# Substitutions in a nanobody against a MafI family immunity protein

Target, a MafI family immunity protein from Actinomycetes: MIRPEVADFTALGKLPSEDGEPDEALEEAVERAGALLDLIERPVTDEEAHALADCFGDDECFGVAWVLLHLIETAPHAREDQPEAARRWRDGLTSQYSRRRS

Starting nanobody (VHH), numbered sequentially along the chain: QLQLQESGPGLVKPSETLSLTCTVSGGSVRTWVYAWGWIRQPPGKGLEWIGHIYHTGSTEYNPSLENRVTISVDTSKNQFSLKLSSVTAADTAVYYCARFYRKTDRVTHRGQGTLVTVSS

Predicted structure:
């Protein structure tokens, strides 16, 4: 079963990229995503973790994506059954850190 | 509408702690896109970045001050604060609270500033 507050977040789709031009639309999208994540009480179920994992975008999304990852990690079987999309996002981010963060 | 207002004592004795609060109105300190922080301008000198905080509590400080600076945020009061310990006359300045765009550290909004004098 997926709680309504989890479904509300996943309905937004993928998190916006932080690499876009700073504008009002980007700000509103990021703030909405963060606000909806804040409504989700921990822990999540394994089913919820898999649904949430579909929401990763291309980067950290001003830190929102880290909150998403840590939320997914609260699922009962997160260590042995981590959603593949969450793993791919973390692996891609590690490559970005080694290439461009200074 | 977004407004930032500094408050706190204008006179601090040497070796004591300077303490300021910024009250935010017309917007929320709970924001992912922005950071909240402090800059200062000593008399006759340029602006100096002190540090900033994200609503999650994560901080970044000017390395020259980091041993003496604490910035904190209180989302329930829509405020953030500065504590600068062990002050000397060199810390006399106009202190501004500010909102920064997180990706570039550009100041988007700034308070009017408050003069803090460090004197015996």
């Amino acid at each position: 079963m997926i709680r309504p507050e989890v479904a509300d977040f996943t309905a937004l789709g993928k998190l916006p990229s932080e690499d876009g031009e700073p504008d009002e639309a980007l700000e509103e999208a990021v703030e909405r995503a963060g606000a909806l994540l804040d409504l989700i009480e921990r822990p999540v179920t394994d089913e919820e973790a898999h649904a949430l994992a579909d929401c990763f975008g291309d980067d950290e999304c001003f830190g929102v994506a880290w909150v998403l990852l840590h939320l997914i990690e609260t699922a009962p079987h997160a260590r042995e059954d981590q959603p593949e999309a969450a793993r791919r996002w973390r692996d891609g981010l590690t490559s970005q850190y080694s290439r461009r963060r200074s | 509408q977004l407004q930032l207002q500094e408050s706190g004592p204008g006179l601090v004795k040497p070796s004591e702690t300077l303490s300021l609060t910024c009250t935010v109105s017309g917007g929320s300190v709970r924001t992912w896109v922005y950071a909240w922080g402090w800059i200062r301008q000593p008399p006759g000198k340029g602006l100096e970045w002190i540090g900033h905080i994200y609503h999650t509590g994560s901080t970044e400080y000017n390395p020259s001050l980091e041993n003496r600076v604490t910035i904190s945020v209180d989302t329930s009061k829509n405020q953030f604060s500065l504590k600068l310990s062990s002050v000397t006359a060199a810390d006399t300045a106009v202190y501004y609270c500010a909102r920064f765009y997180r990706k570039t550290d550009r100041v988007t909004h700034r308070g009017q500033g408050t003069l803090v004098t460090v004197s015996s």

All structures and changes in binding reported here were predicted, not measured.

## Variant 1: T31E+Y34F

Binding-wise, T31E+Y34F was predicted to be impaired relative to the starting design, the first template. In CDR1, T31 had hydrogen-bonded to target E31, and Y34 to target E27. The new side chains only grazed those glutamates, and binder V33 lost its backbone hydrogen bond to target E31. Removing hydroxyl donors and setting one acid beside another probably outweighed a new salt bridge from binder R106 to target E21.

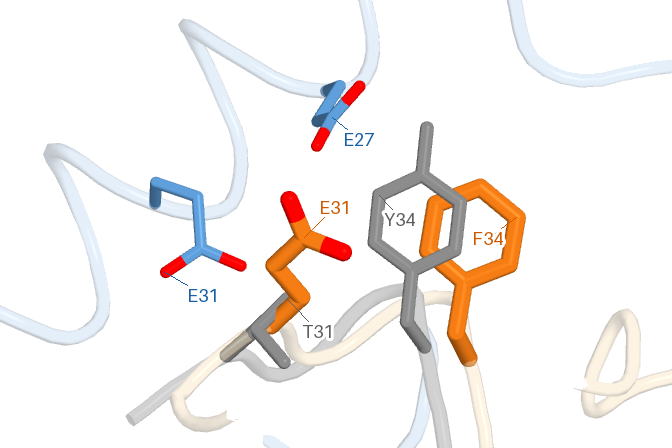
T31E and Y34F beside target E27 and E31, with old side chains gray, new ones orange and target residues blue. Dashes in these pictures mark polar contacts in a single prediction; only those that persist from model to model count as bonds in the text.

## Variant 2: V33I+D105G

Against the template, V33I+D105G was logged as equivalent in predicted binding. In CDR1, I33 lay against target E27, V30 and F62 as valine had, but lacked the backbone hydrogen bond to target E31. Position 105 in CDR3 made no lasting contact with either residue in place. Neither substitution was kept.

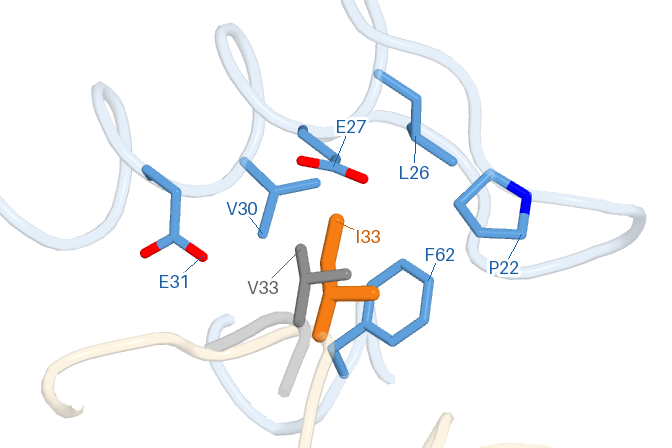
V33I among target P22, L26, E27, V30, E31 and F62.

## Variant 3: W32F+V33F

As I read the prediction, W32F+V33F was a gain for binding. Binder F32 gave up tryptophan's packing against target V30 and E31 but still covered G34, F62, G63, V64 and V67. Binder F33 kept valine's contacts and also reached target P22 and L26. Fuller coverage of this nonpolar patch was a plausible cause, although the substitutions were not separated here. The variant became the template.

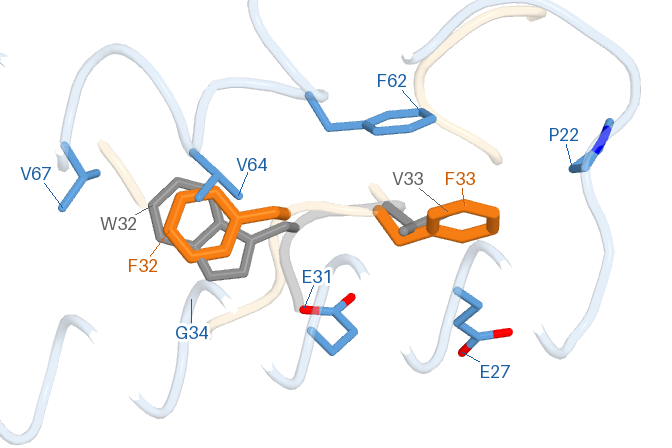
W32F and V33F with target P22, E27, E31, G34, F62, V64 and V67.

## Variant 4: T31K+G57E+K103N

With T31K+G57E+K103N, the binder's predicted affinity rose. Binder K31 traded threonine's hydrogen bond for packing against target E31, bringing a positive charge near that acid. In CDR3, N103 hydrogen-bonded to target E18 in place of lysine's salt bridge and packing, while E57 in CDR2, like the glycine before it, had no steady partner.

Elsewhere, binder R106 gained a salt bridge to target E21, and binder Y101 left target F62. No single substitution could be credited, and all three entered the template.

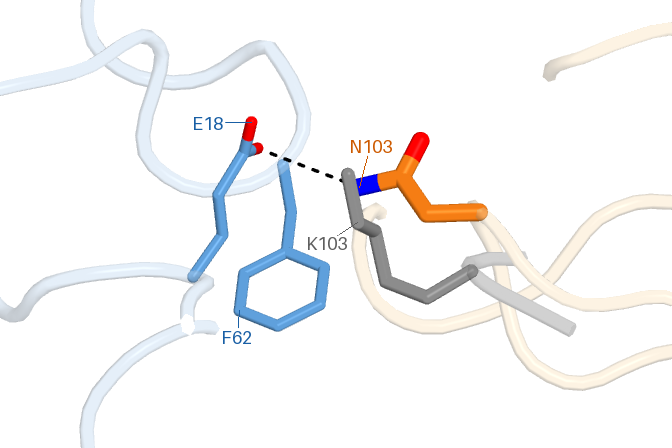
K103N beside target E18 and F62.

## Variant 5: F32Y+F33I+R102F

F32Y+F33I+R102F was flagged as probably far looser than the template in the model. The pose shifted: binder Y32 no longer touched target G63 or V67, and I33 fell short of target P22 and L26. In CDR3, F102 still rested on target F62 but could not supply arginine's hydrogen bond to its backbone. Binder N103 also lost its bond to target E18, so the damage spanned both loops.

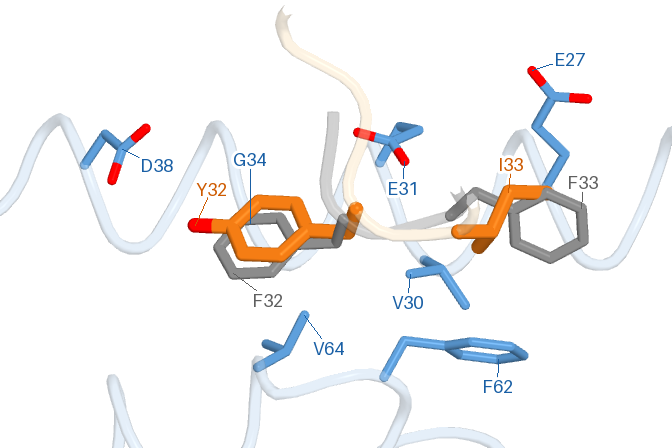
F32Y and F33I with target E27, V30, E31, G34, F62 and V64.

## Variant 6: F32N

In terms of binding, F32N was predicted to be severely impaired. The phenylalanine had covered target G34, F62, G63, V64 and V67, whereas the variant could not be placed reliably on the target. Because this substitution stood alone, it suggested that a small polar amide was a poor replacement for a ring on that nonpolar surface.

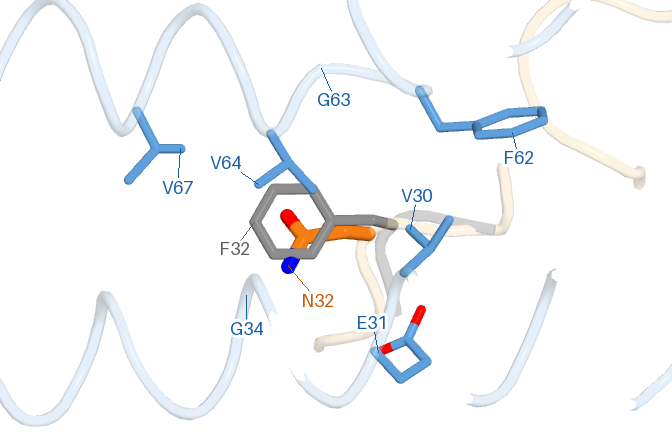
F32N near target G34, F62, G63, V64 and V67.

## Variant 7: F32M+Y34V+R106N

The entry for F32M+Y34V+R106N read far worse than the template in computed binding. No dependable pose emerged, leaving the new contacts unknown. The substitutions removed the binder's ring at 32, its hydroxyl donor to target E27 and its charged partner for target E21, any of which might have mattered.

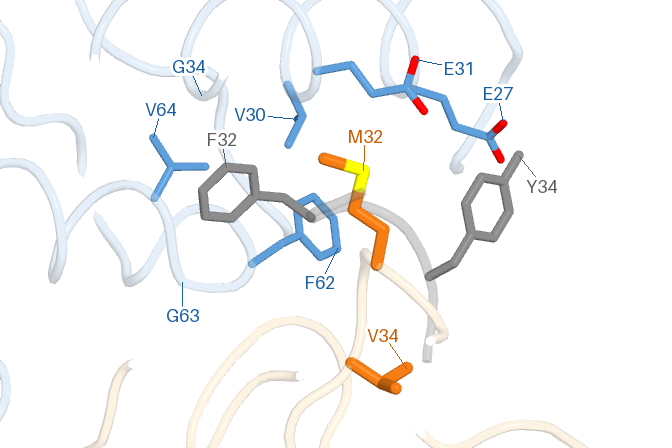
F32M and Y34V with target E27, E31, G34, F62 and V64.

## Variant 8: R30M+F33W+N103T

I took R30M+F33W+N103T to be a large predicted loss for binding. In the template, R30 in CDR1 had formed a salt bridge with target D38, F33 had fitted against target P22, L26 and V30, and N103 had bonded to target E18. Methionine lacked the charge and tryptophan may have been too bulky, but the pose was too uncertain to check either idea.

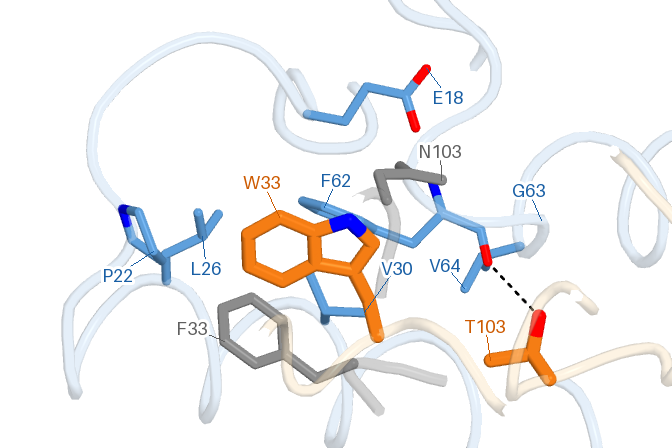
F33W and N103T with target E18, P22, L26, V30 and F62.

## Variant 9: R30E+F33Y

When the binder was modified by R30E+F33Y, its modelled affinity fell sharply. Again there was no trustworthy pose. Glutamate at 30 could have turned attraction to target D38 into repulsion, and tyrosine at 33 added a hydroxyl to a ring that had sat in largely nonpolar surroundings. Their effects could not be told apart.

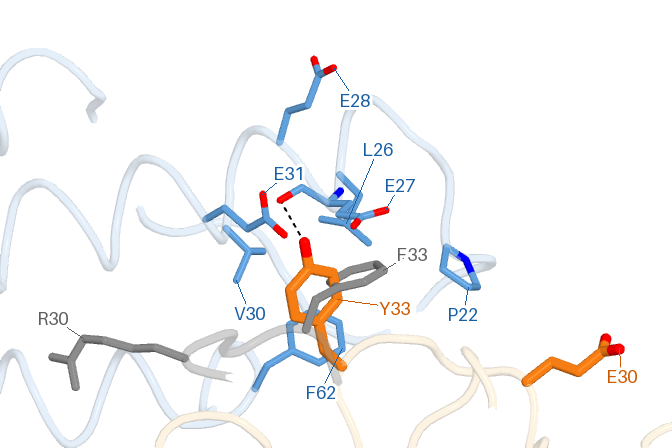
R30E and F33Y with target P22, L26, E27, V30, E31 and F62.

## Variant 10: D105G

D105G was flagged by the prediction as probably tighter than the template. Neither aspartate nor glycine held a contact with the target, but nearby binder N103 exchanged its earlier hydrogen bond to target E18 for bonds to the backbone of E18 and G20, and packed against E18.

Glycine may have let CDR3 settle differently, or removed an unfavorable charge near an acidic loop. Variant 2 had shown no gain from it alongside V33I, so the benefit apparently depended on context. D105G was carried into the template.

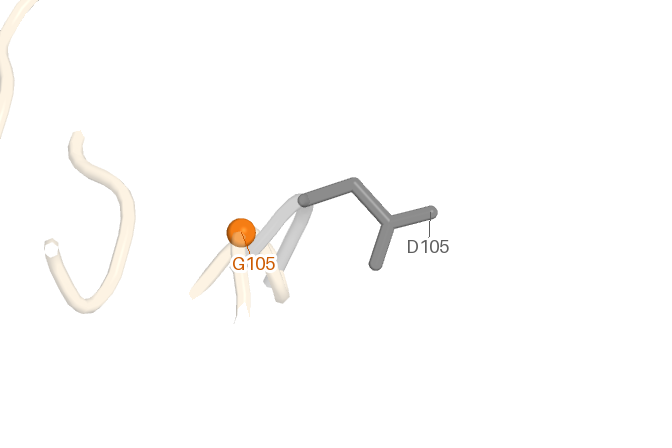
D105G, with no target residue close enough to be drawn.

## Variant 11: Y34K+N103T

Binding-wise, Y34K+N103T was computed to be heavily impaired. Binder K34 formed a salt bridge with target E27, replacing tyrosine's hydrogen bond and packing. T103 touched target P22 but lost asparagine's hold on the E18 and G20 backbone. Binder Y101 and T104 also came off target P22, and R106 off target E21. The new charge pair apparently could not offset the wider losses in CDR3.

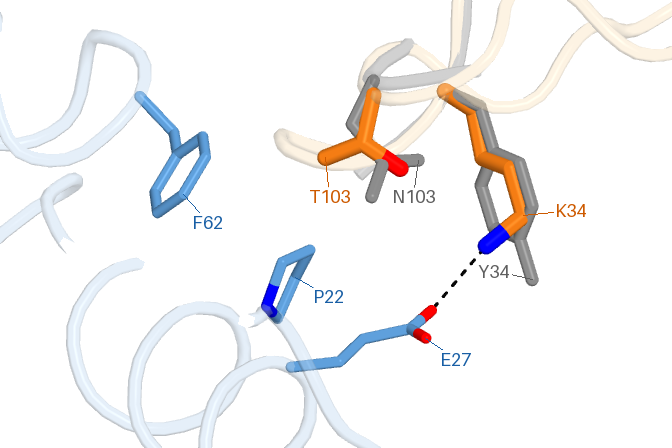
Y34K and N103T near target P22, E27 and F62, with the old binder laid onto the new pose.

## Variant 12: F33I

Compared with the template, F33I went down as far worse in predicted binding. Isoleucine kept contact with target P22, E27 and F62, along with the backbone bond to E31, but missed L26 and V30. In CDR3, packing of N103 on target E18 and of T104 on target P22 was also lost. This single substitution pointed to the ring's reach as important, consistent with variant 3.

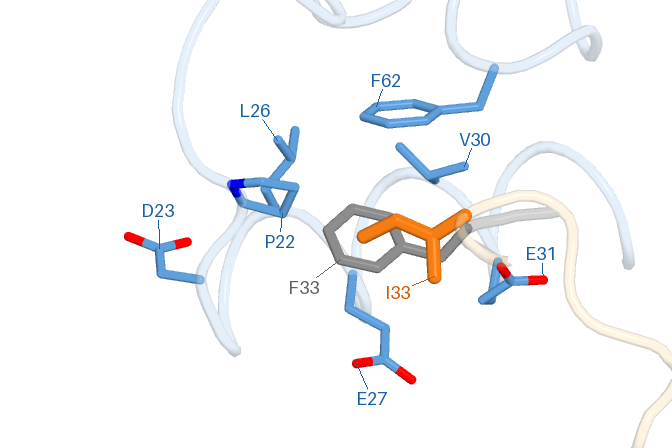
F33I among target P22, L26, E27, V30, E31 and F62.

## Variant 13: R102Y

To my eye, the model made R102Y a major loss for binding. Tyrosine lay against target F62 and G63 and hydrogen-bonded to target E60, but arginine's bond to the F62 backbone disappeared. Neighboring binder N103 lost its bonds to the backbone of target E18 and G20. Arginine therefore seemed both to anchor CDR3 and to help position the next residue.

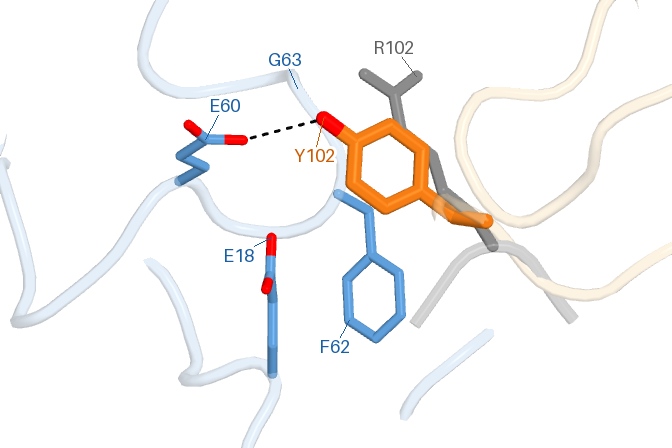
R102Y with target E18, E60, F62 and G63.

## Variant 14: T104V

With T104V, predicted affinity held about steady. Threonine and valine, which are similar in shape, both rested against target P22, suggesting that the hydroxyl contributed little at this CDR3 position. The template retained T104.

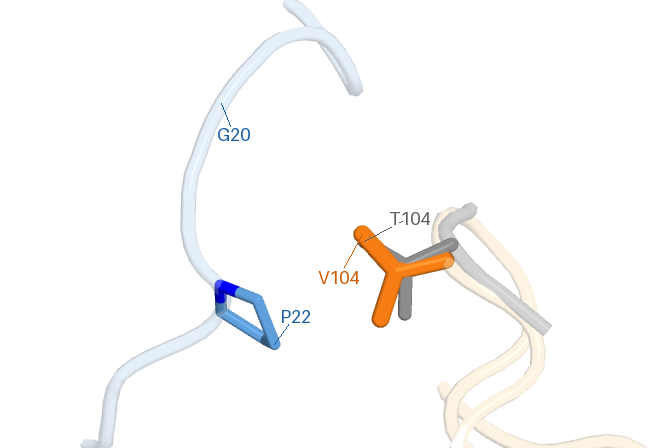
T104V beside target G20 and P22.

## Variant 15: K31I+F33G+R102Y

K31I+F33G+R102Y was marked as probably much looser than the template in the computation. No reliable pose was found. Glycine removed the whole side chain that had spanned target P22, L26 and V30, and isoleucine removed the positive charge near target E31. R102Y had already been costly alone, so little could be learned about K31I.

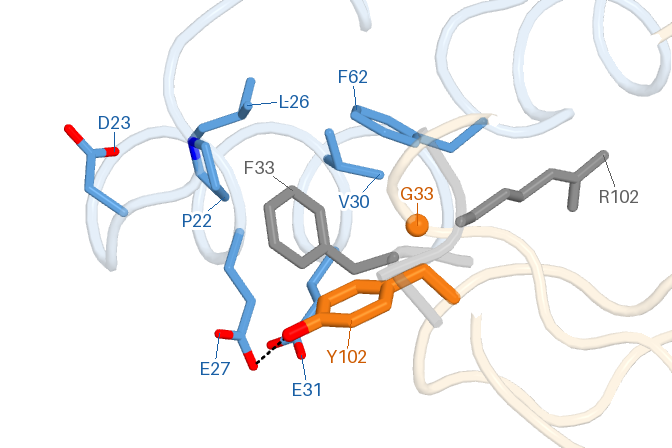
F33G and R102Y with target P22, L26, E27, V30 and F62.

## Variant 16: F32M+F33H+N103S

For binding, F32M+F33H+N103S was predicted to be greatly impaired. The model settled on no clear arrangement. Flexible methionine and polar histidine may have covered the target's nonpolar patch less well than the phenylalanines, and serine may have been too short to bond to target E18 and G20 as asparagine had.

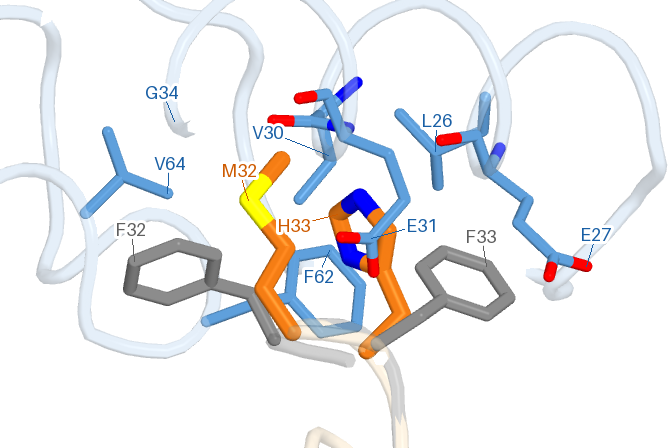
F32M and F33H laid onto the earlier design's pose, near target L26, V30, G34, F62 and V64.

## Variant 17: F32Y+N103K

F32Y+N103K was logged as worse than the template in modelled binding. Binder Y32 gained a hydrogen bond to target D38 but left G63. K103 gained a salt bridge to target D19 and kept the E18 backbone bond, but lost G20 and F62. Binder T104 and R106 parted from target P22 and E21, respectively, although Y101 regained target F62. The new contacts seemed not to repay those displaced.

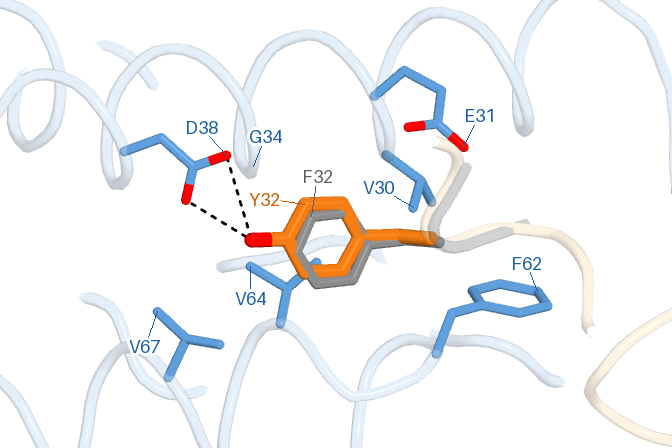
F32Y with target E31, G34, D38, V64 and V67.

## Variant 18: F33N+Y101L+R102W

As I saw it, F33N+Y101L+R102W was a steep loss for predicted binding. The variant replaced the binder rings at 33 and 101, which had both touched target P22, and the arginine that had bonded to the target F62 backbone. Without a credible pose the cause stayed unresolved, though single substitutions had already shown 33 and 102 to be sensitive.

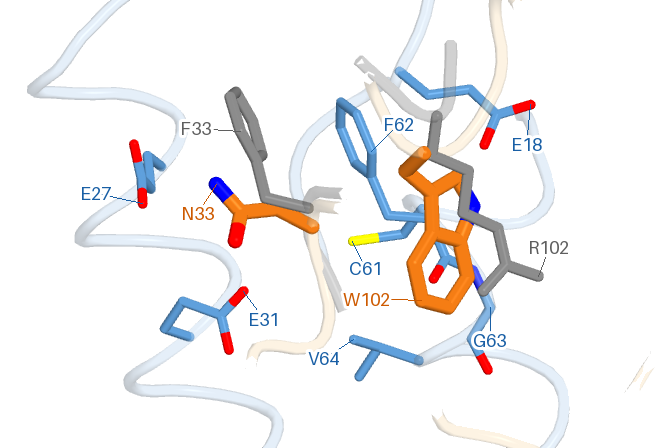
F33N and R102W laid onto the earlier design's pose, near target E18, E27, E31, F62 and G63.

## Variant 19: K31N+R102H+N103K

Through K31N+R102H+N103K, the binder's expected affinity dropped a long way. Binder N31 still packed against target E31, and H102 touched target F62 without bonding to its backbone. K103 formed a salt bridge with target E18 in place of asparagine's bonds to the E18 and G20 backbone, while binder T104 and R106 lost target P22 and E21. A weakened CDR3 grip was the likeliest reading, though no substitution was isolated.

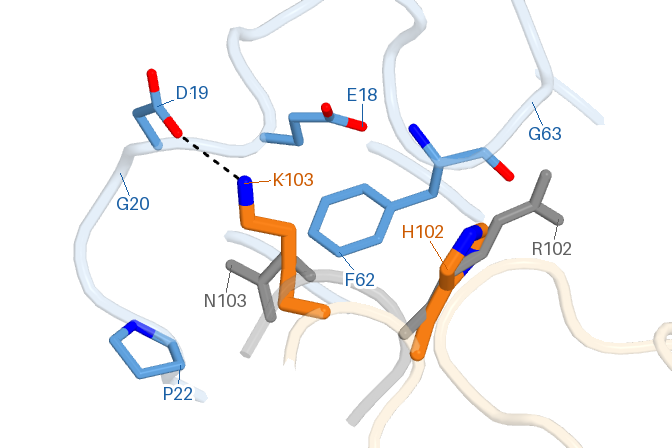
R102H and N103K with target E18, D19, G20, P22, F62 and G63.

## The resulting design

Variant 10 was the best overall, carrying T31K+W32F+V33F+G57E+K103N+D105G. It was predicted to bind far better than the starting nanobody, and its interface was modelled with confidence.

Final sequence: QLQLQESGPGLVKPSETLSLTCTVSGGSVRKFFYAWGWIRQPPGKGLEWIGHIYHTESTEYNPSLENRVTISVDTSKNQFSLKLSSVTAADTAVYYCARFYRNTGRVTHRGQGTLVTVSS

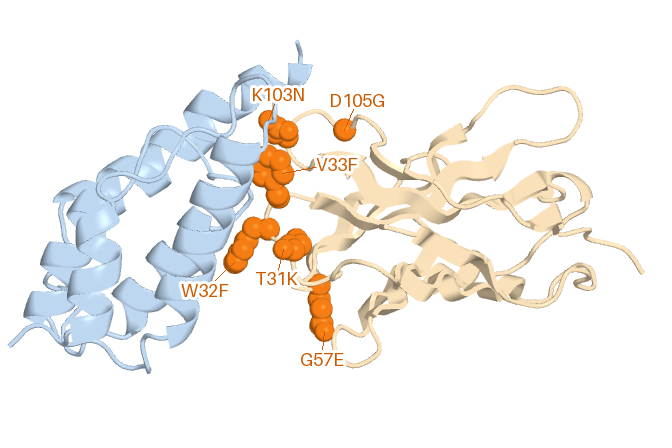
The whole final complex, with the target pale blue, the binder pale orange and side chains that differ from the start as orange spheres.

## What the predictions favored

The predictions favored phenylalanines at binder 32 and 33 in CDR1, the first over target G34, G63, V64 and V67, the second against target P22, L26, E27, V30 and F62. Asparagine at 32 and isoleucine at 33 were each very costly alone. Other replacements of these phenylalanines also fared poorly, but were tried only in combinations. Around the rings, the target's acids were met by positive or hydrogen-bonding side chains: binder R30 at target D38, K31 at target E31 and Y34 at target E27.

In CDR3, the models preferred side chains that hydrogen-bonded to the target backbone, with R102 reaching target F62 and N103 reaching target E18 and G20. Glycine at 105 appeared to help indirectly in this setting. Binder Y101 and T104 rested on target P22, and valine served about equally at 104. Salt bridges from binder R106 to target E21 and from binder E60 in CDR2 to target R100 completed the interface, though neither was tested alone.

The changes to avoid, on these predictions, were shrinking the CDR1 phenylalanines or making them polar, exchanging R102 for a ring, and probably placing acids opposite target E31 or D38. A new salt bridge or hydrogen bond was not enough when the existing CDR3 contacts loosened with it.